# Reading an antibody interface with a bacterial amidohydrolase

The target was a bacterial amidohydrolase: MLGYDAHVHEVRSGVSGDDLRRVGEIAYEERMSYLGTLLSRRVAYVPYRTWVDKLLSASEDRRVELLHDGGYPYLFHARGEEIKSNFSTAGVSAIAALSNDTWYLVEAWDQS

The starting antibody Fv, numbered sequentially along each chain, was: VH: QVQLQESGPGLVKPSQTLSLTCSFSGFSLSTSSSIVGWIRQPSGKGLEWLAYIHWNGQKFYNPSLKSRLTISKDTSKNQVSLKITSVTAADTAVYFCARLKHMSFHYWGQGTLVTVSS VL: DIQMTQSTSSLSASVGDRVTITCRASQRIYDLVAWYQQKPGKAVKLLIYYADILQSGVPSRFSGSGSGTDYTLTISSLQQEDFATYFCQQGQSMPLTFGQGTKLEIK

In silico complex, binder last:
């Protein structure tokens, strides 16, 4: 049984989309440190037993931005609407409470 | 039921190479989330991270020790090994292997004491 | 390198007490902070990861909190079996580093 632990974060004010996209250029050993400079707080946690399939599909459609592929972690920049769509069956009230139009950082770790 | 167990020589003479093996069960290095690392603890001291290896063979070392460390894996045997060259008394410690998830060591072995003495 | 500092090296407390152990990072870190328990002759045990997520099988009296540079482990009602040394660890930046430990002694 494969699944992901997912963490949803607010992005700091003043951080640009280009700042977020640079995460793919950062070496593995410094990536989480760089990302930490861009985020303000975690607003939701979805425990193991969830998937990121709809976020991946939305990234192909350019509704969601895939910042890092590979699951350790996946990194997405996405509106709350897309995040809710992906995690709608997880039963997490903090996911339901996300603002539809606000862009969040989603960090999803493969927990197989 | 994830389990890890270290094995090592117990006693090593200065300037020799210390070889350690981690044998584990309850998971396989063939999955994308499997990472095994080594941590050591000198007597009465804190914990020092040494290295870890990803399922895909990527290796990461503590920079302060990198020139003396070699980590490797044998996926079919569920084993990870660590070598430390040119040992001194400063390398005397209990050595642990552990499974890493979320950049945290979720499951640890019991540890194996290695003493460097002439 | 990110240093993790546990300002208290040892603590004495009684069964039933609320105990708080602190850990300070040398710079702001992303919440990849873990807490471990070590008892003599036993394997090290993960208690908390990602600053505040309880590891499976860990009693609910343990909790974690904090952000930025300041992180805490709290034991809400100390039990006899909680006599141990407690370490924090940051996972944000390599090398992975641990606090020096806080030894908790039962009065």
């Amino acid at each position: 049984m494969l699944g992901y632990d997912a963490h949803v974060h607010e992005v700091r004010s003043g951080v640009s989309g280009d700042d977020l996209r640079r995460v793919g250029e950062i070496a593995y050993e410094e990536r989480m440190s760089y990302l930490g400079t861009l985020l303000s707080r975690r607003v939701a946690y979805v425990p193991y037993r969830t998937w990121v399939d709809k976020l991946l599909s939305a990234s192909e459609d350019r509704r969601v931005e895939l910042l890092h592929d590979g699951g350790y972690p996946y990194l997405f920049h996405a509106r709350g609407e897309e995040i809710k769509s992906n995690f709608s069956t997880a039963g997490v009230s903090a996911i339901a409470a996300l603002s539809n139009d606000t862009w969040y950082l989603v960090e999803a770790w493969d927990q197989s | 039921q994830v389990q890890l167990q270290e094995s090592g020589p117990g006693l090593v003479k200065p300037s020799q190479t210390l070889s350690l093996t981690c044998s584990f069960s309850g998971f396989s290095l063939s999955t994308s989330s499997s990472i095994v690392g080594w941590i050591r603890q000198p007597s009465g001291k804190g914990l020092e991270w040494l290295a870890y290896i990803h399922w895909n063979g990527q290796k990461f070392y503590n920079p302060s020790l990198k020139s003396r460390l070699t980590i490797s894996k044998d996926t079919s045997k569920n084993q990870v090994s660590l070598k430390i060259t040119s040992v001194t008394a400063a390398d005397t410690a209990v050595y642990f292997c552990a499974r890493l998830k979320h950049m945290s060591f979720h499951y640890w072995g019991q540890g194996t004491l290695v003493t460097v003495s002439s | 390198d990110i240093q993790m500092t546990q300002s208290t090296s040892s603590l004495s407390a009684s069964v039933g007490d609320r105990v708080t152990i602190t850990c300070r990072a040398s710079q702001r870190i992303y919440d990849l902070v873990a807490w471990y328990q070590q008892k003599p002759g036993k394997a090290v045990k993960l208690l908390i990861y990602y600053a505040d997520i309880l590891q499976s099988g860990v009693p609910s009296r343990f909790s974690g909190s904090g952000s930025g540079t300041d992180y805490t482990l709290t034991i809400s009602s100390l039990q006899q079996e909680d006599f141990a040394t407690y370490f924090c660890q940051q996972g944000q930046s390599m090398p992975l580093t641990f606090g020096q430990g806080t030894k908790l002694e039962i009065k």

All structures and outcomes here came from computational predictions, and none from measurement.

## The rim and the light-chain contact with target Tyr45

The starting Fv served as the reference until a design outranked it. The first design combined heavy p.Ser33Leu, light p.Arg28Met and light p.Gln92Ala. Heavy Ser33 had rested against target Asp110, light Arg28 had lain near the similarly charged target Arg12, and light Gln92 had touched target Ser33 in a helix.

Predicted binding was far weaker. No reliable pose emerged, so contacts could not explain the loss, and no single edit could be blamed.

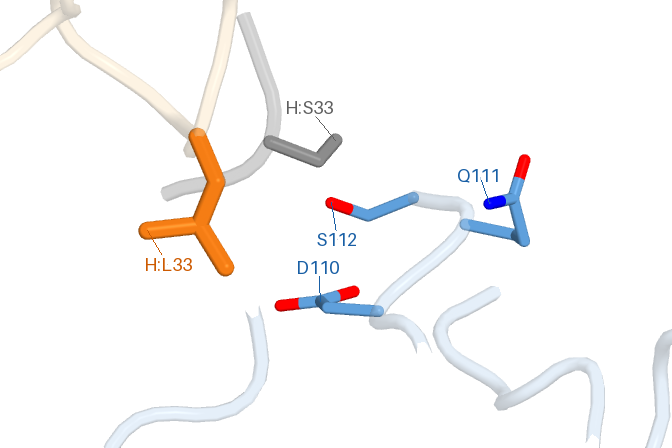
Heavy p.Ser33Leu is overlaid on the reference pose near target Asp110, Gln111 and Ser112, with the old side chain gray, the new one orange and target residues blue. These views use one predicted model apiece and draw its polar contacts as dashes; the description keeps to bonds found in a majority of the models.

Light p.Ile53Asp changed a CDR-L2 residue that had leaned on target Tyr45, in a strand. This design ranked far worse and could not be placed on the target with confidence. A plausible reading was that a short, charged side chain could not replace isoleucine's nonpolar contact with the ring.

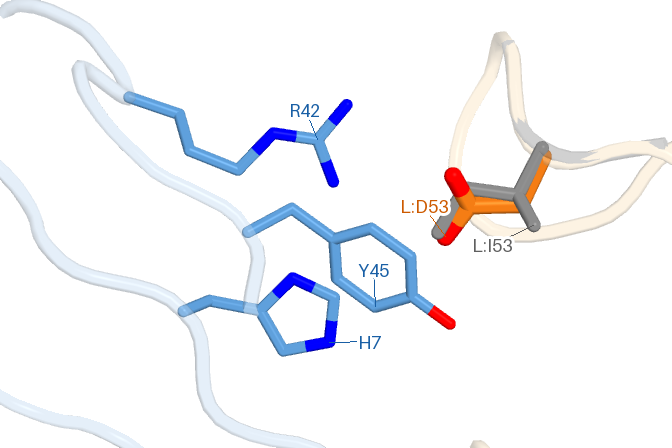
Light p.Ile53Asp is overlaid on the reference pose beside target His7, Arg42 and Tyr45.

## Between the helical face and the strands

In CDR-H2, heavy p.Tyr52Arg replaced a ring that had lain against the helical target residue Tyr28. The edit was predicted to weaken binding. The model offered no dependable pose, though a flexible, positively charged side chain may have been costly to accommodate there.

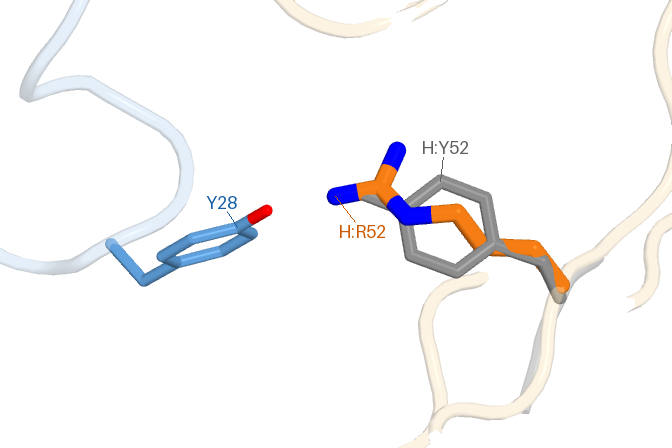
Heavy p.Tyr52Arg is shown with target Tyr28.

Light p.Tyr30Asp altered CDR-L1, where the tyrosine had hydrogen-bonded to target His9 and Glu107 and also touched target Met32, Gly36 and Leu39. The design ranked far below the reference, with no trustworthy pose to inspect. Aspartate probably suited this patch poorly, since it would have had to shed water beside methionine and leucine while approaching the negative charge of target Glu107.

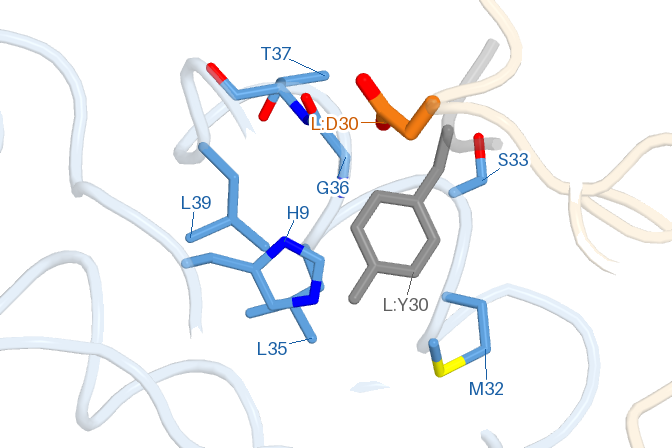
Light p.Tyr30Asp is overlaid on the reference pose among target His9, Met32, Gly36 and Leu39.

Light p.Asp52Gly removed the CDR-L2 side chain that had formed a salt bridge with target Arg42, on a strand. Predicted binding was weaker, and the pose was uncertain. Loss of the charge pair was the simplest explanation, although glycine could also have loosened the loop.

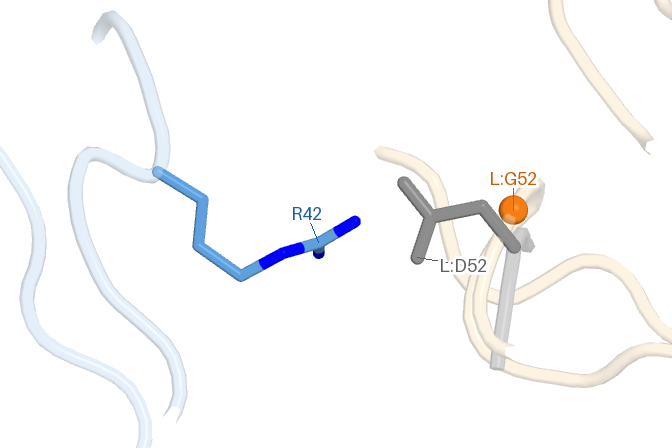
Light p.Asp52Gly is shown with target Arg42.

Light p.Ile53Val shortened the side chain touching target Tyr45 by one carbon while keeping it branched and nonpolar. This design was predicted to bind far more weakly, again without a reliable pose. Taken with the aspartate result, it suggested that nonpolar character alone was insufficient and that isoleucine's reach or shape mattered.

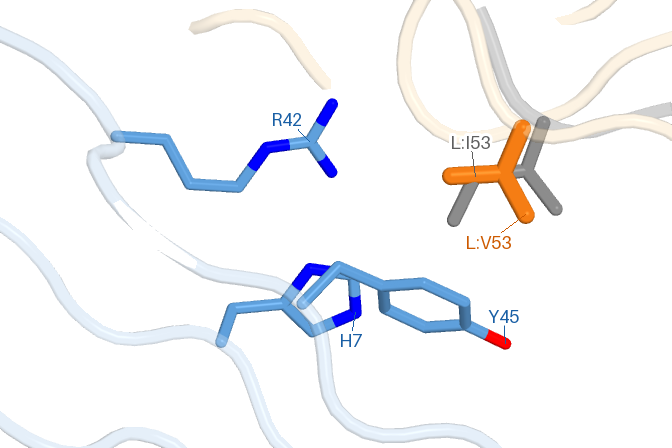
Light p.Ile53Val appears beside target His7, Arg42 and Tyr45.

Light p.Tyr30Ile exchanged the tyrosine that had spanned target His9, Glu107 and the patch around target Leu39 for a smaller hydrocarbon. The design ranked better and became the reference.

Light Ile30 sat against target Gly36 and Leu39, without the tyrosine's hydrogen bonds. A compact nonpolar group apparently suited this spot better than either a large ring or a charge. Hydrogen bonds at an interface replace bonds to water, so giving them up can cost less than a structure suggests.

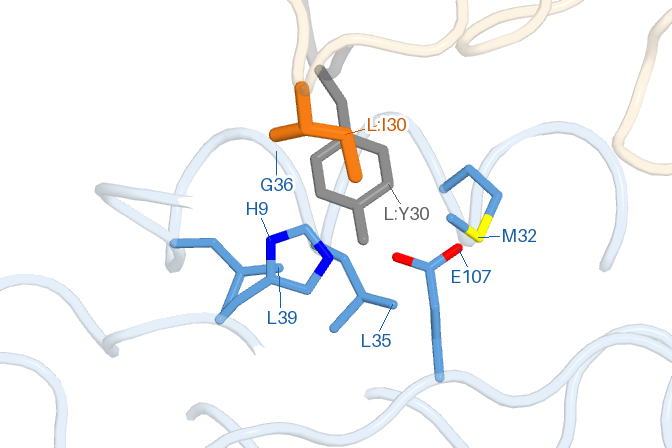
Light p.Tyr30Ile is shown among target His9, Met32, Gly36, Leu39 and Glu107.

With light Ile30 carried forward, heavy p.Tyr52Leu replaced the ring beside target Tyr28. Predicted binding was essentially unchanged, and the edit was not kept. Leucine made no consistent contact with the target, which implied that the ring's contact was dispensable. The earlier arginine result therefore more likely reflected what arginine introduced than what it removed.

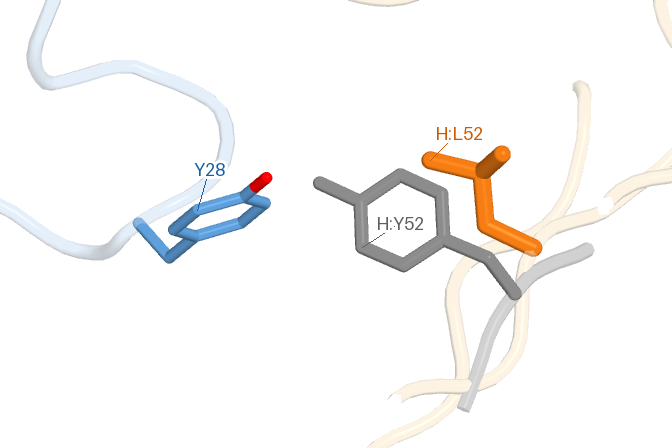
Heavy p.Tyr52Leu appears next to target Tyr28.

## CDR-H3 and target Trp109

Heavy p.His102Ile changed a residue that had lain against target Asp5, Trp109 and Gln111, hydrogen-bonding to the aspartate and glutamine. The edit was predicted to strengthen binding and joined the reference.

Heavy Ile102 touched target Asp5 and Trp109 but made no hydrogen bonds to the target. The broad tryptophan ring offered a natural partner for a hydrocarbon, and a better nonpolar fit there may have outweighed the lost polar contacts.

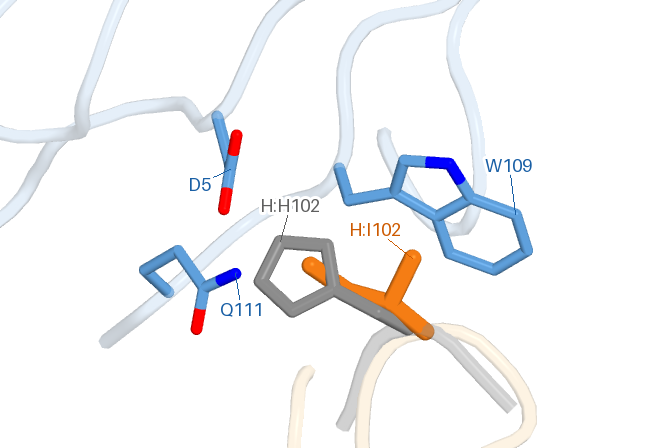
Heavy p.His102Ile is shown with target Asp5, Trp109 and Gln111.

## Around target Tyr28 and Glu29

The next design combined heavy p.His54Leu, heavy p.Phe60Thr and light p.Met94His. Heavy His54 had touched and hydrogen-bonded to target Tyr28, while heavy Phe60 and light Met94 had each contacted target Tyr28 and Glu29. Predicted binding was stronger, and all three edits passed into the reference.

Heavy Leu54 stayed against target Tyr28, now joined by heavy Ile35 and Met103. Heavy Thr60 and light His94 met target Glu29, with the histidine hydrogen-bonding to its backbone. Elsewhere, heavy Ser32 lost its hydrogen bond to target Asp110, and light Gln92 no longer nestled against target Ser33. Target Tyr28 may have gained a better-fitting nonpolar cradle, but the contributions of the edits could not be separated.

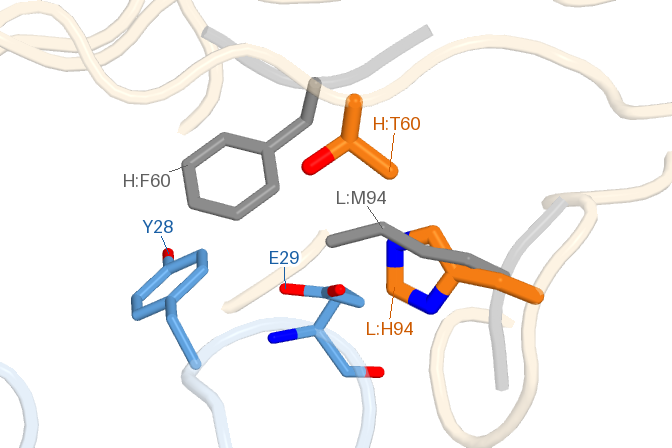
Light p.Met94His and heavy p.Phe60Thr are shown with target Tyr28 and Glu29.

## The strand surface and its neighboring loops

Light p.Tyr50Gln replaced a CDR-L2 ring that had covered target His7, Arg42 and Glu107. The tyrosine had also hydrogen-bonded to target His9 and Glu107 and, through its backbone, to target Arg42. The design ranked far worse.

Glutamine kept the bonds to target Glu107 and Arg42 and both touched and bonded to target His7. Light Gln92 also gained a hydrogen bond to the backbone of target Met32. These additions apparently could not make up for the ring's broad coverage and its bond to target His9.

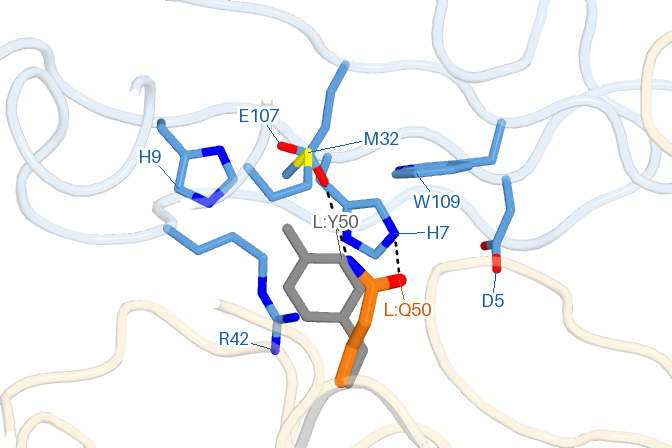
Light p.Tyr50Gln appears among target His7, His9, Arg42 and Glu107.

Heavy p.Trp55Val, heavy p.Ile102Arg and light p.Gln92Tyr came together. In the reference, heavy Trp55 had touched target Tyr72, heavy Ile102 had contacted target Asp5, Trp109 and Gln111, and light Gln92 had shared a backbone-to-backbone hydrogen bond with target Ser33. The design was predicted to bind more weakly.

Heavy Val55 had no lasting target contact, although heavy Ser32 and Ser33 now met target Tyr72. Heavy Arg102 remained against target Trp109, formed a salt bridge with target Asp5 and hydrogen-bonded to target Gln111. Light Tyr92 spread over target Met32, Ser33 and Gly36 and added a bond to the serine's backbone. Meanwhile, light Ile30 lost touch with target Leu39, and light Tyr49 lost its hydrogen bond to target Asp5. Removing the tryptophan, partly burying a charge or crowding the helix could each have outweighed the new contacts.

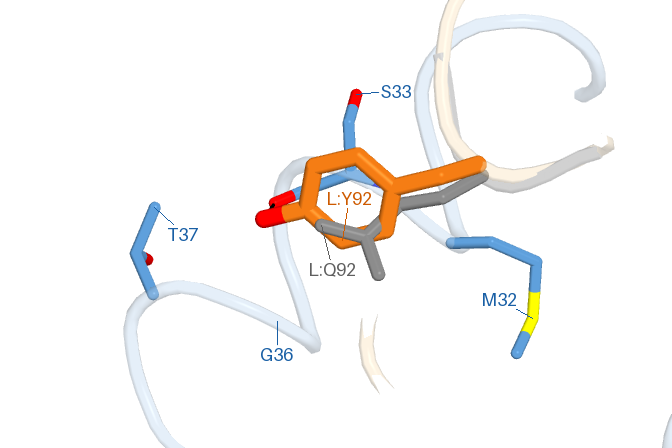
Light p.Gln92Tyr is shown beside target Met32, Ser33, Gly36 and Thr37.

Light p.Tyr50His put a smaller ring in place of the tyrosine that had engaged target His7, His9, Arg42 and Glu107. Predicted binding was far weaker than for the reference.

Histidine rested on target His7 and Arg42 and hydrogen-bonded to target Arg42 and Glu107. Farther away, light Tyr49 replaced heavy Lys101 as a hydrogen-bond partner of target Gln111. Like glutamine, histidine lacked both the bond to target His9 and the close fit against target Glu107, suggesting that the position needed tyrosine's full length.

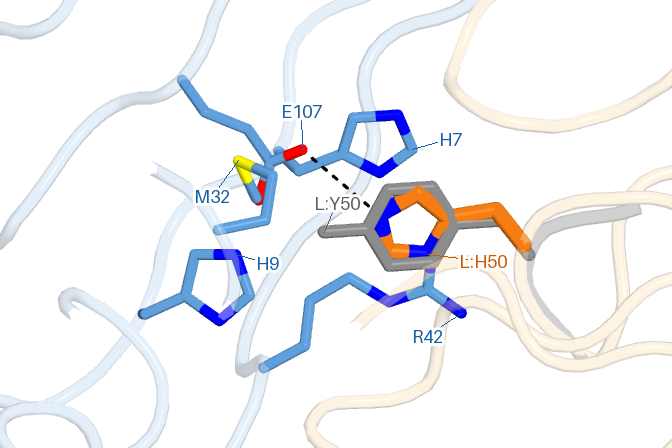
Light p.Tyr50His is shown with target His7, His9, Arg42 and Glu107.

Another design joined heavy p.Gln58Glu, heavy p.Lys101Gln and light p.Asp31Glu. Heavy Gln58 had hydrogen-bonded to target Glu29 and heavy Lys101 to target Gln111, while light Asp31 had lain against target Arg42 in a salt bridge. The design ranked about level with the reference, which was retained.

Heavy Glu58 lost its bond and only grazed target Tyr28, but heavy Gln101 and light Glu31 preserved the hydrogen bond and salt bridge, respectively. Heavy Ser32 also gained contact with target Tyr72. The preserved pairings may have explained the tolerance, although opposing effects could have cancelled.

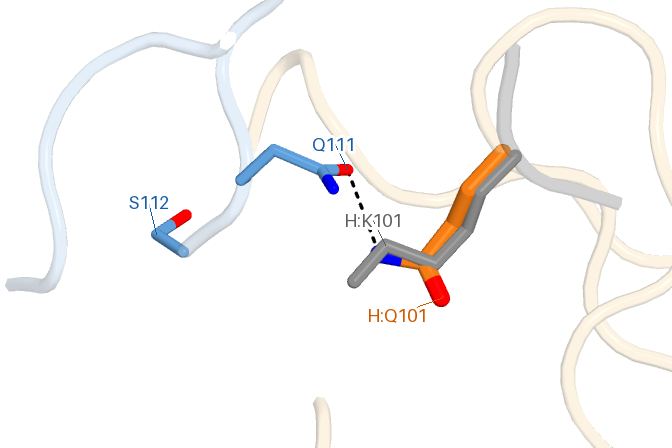
Heavy p.Lys101Gln appears beside target Gln111 and Ser112.

Heavy p.Ile102Val trimmed the side chain touching target Asp5, Trp109 and Gln111. Predicted binding stayed about the same, so isoleucine remained. Valine contacted only target Trp109, and light Ile30 lost its contact with target Leu39. This supported the inference that nonpolar contact with the tryptophan mattered most here. The same trimming had been very costly at light position 53, so how conservative an edit was depended on its surroundings.

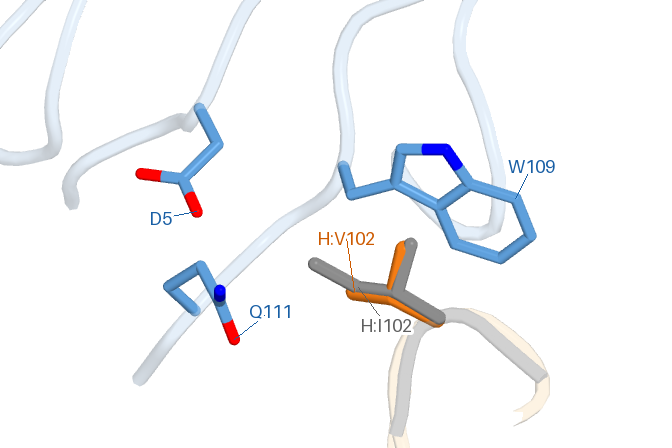
Heavy p.Ile102Val is shown with target Asp5, Trp109 and Gln111.

## The whole interface

The best design carried light p.Tyr30Ile and p.Met94His with heavy p.His54Leu, p.Phe60Thr and p.His102Ile. It ranked far better than the start, and its interface was predicted with confidence.

Its sequence was: VH: QVQLQESGPGLVKPSQTLSLTCSFSGFSLSTSSSIVGWIRQPSGKGLEWLAYILWNGQKTYNPSLKSRLTISKDTSKNQVSLKITSVTAADTAVYFCARLKIMSFHYWGQGTLVTVSS VL: DIQMTQSTSSLSASVGDRVTITCRASQRIIDLVAWYQQKPGKAVKLLIYYADILQSGVPSRFSGSGSGTDYTLTISSLQQEDFATYFCQQGQSHPLTFGQGTKLEIK

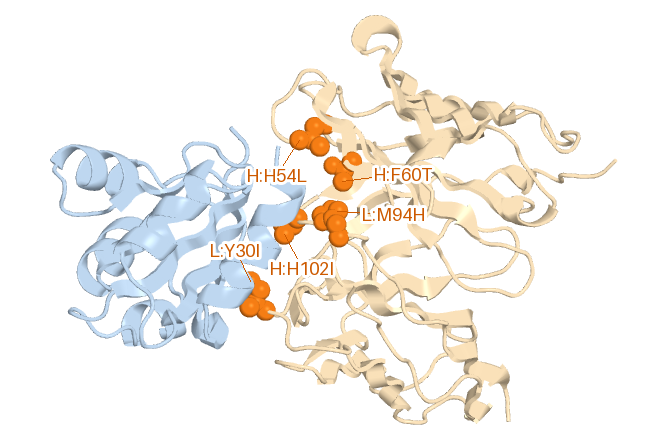
The final complex is shown with the target pale blue, the binder pale orange and side chains that differ from the start as orange spheres.

On the target's strands, the predictions favored an intact CDR-L2: light Tyr50 reaching target His9 and Glu107, light Asp52 paired with target Arg42, and light Ile53 against target Tyr45. They also favored compact, branched nonpolar side chains at light position 30, beside target Gly36 and Leu39, and at heavy position 102, against target Trp109. Around target Tyr28 and Glu29, they preferred heavy Leu54, heavy Thr60 and light His94 as a set, while heavy position 52 accepted tyrosine or leucine.

The predictions argued against shrinking light Tyr50 or Ile53, removing the acid at light position 52, and placing aspartate at light position 30 or arginine at heavy position 52. Overall, they favored side chains whose size and polarity matched the local surface, and extra polar contacts did not reliably compensate for a poorer fit.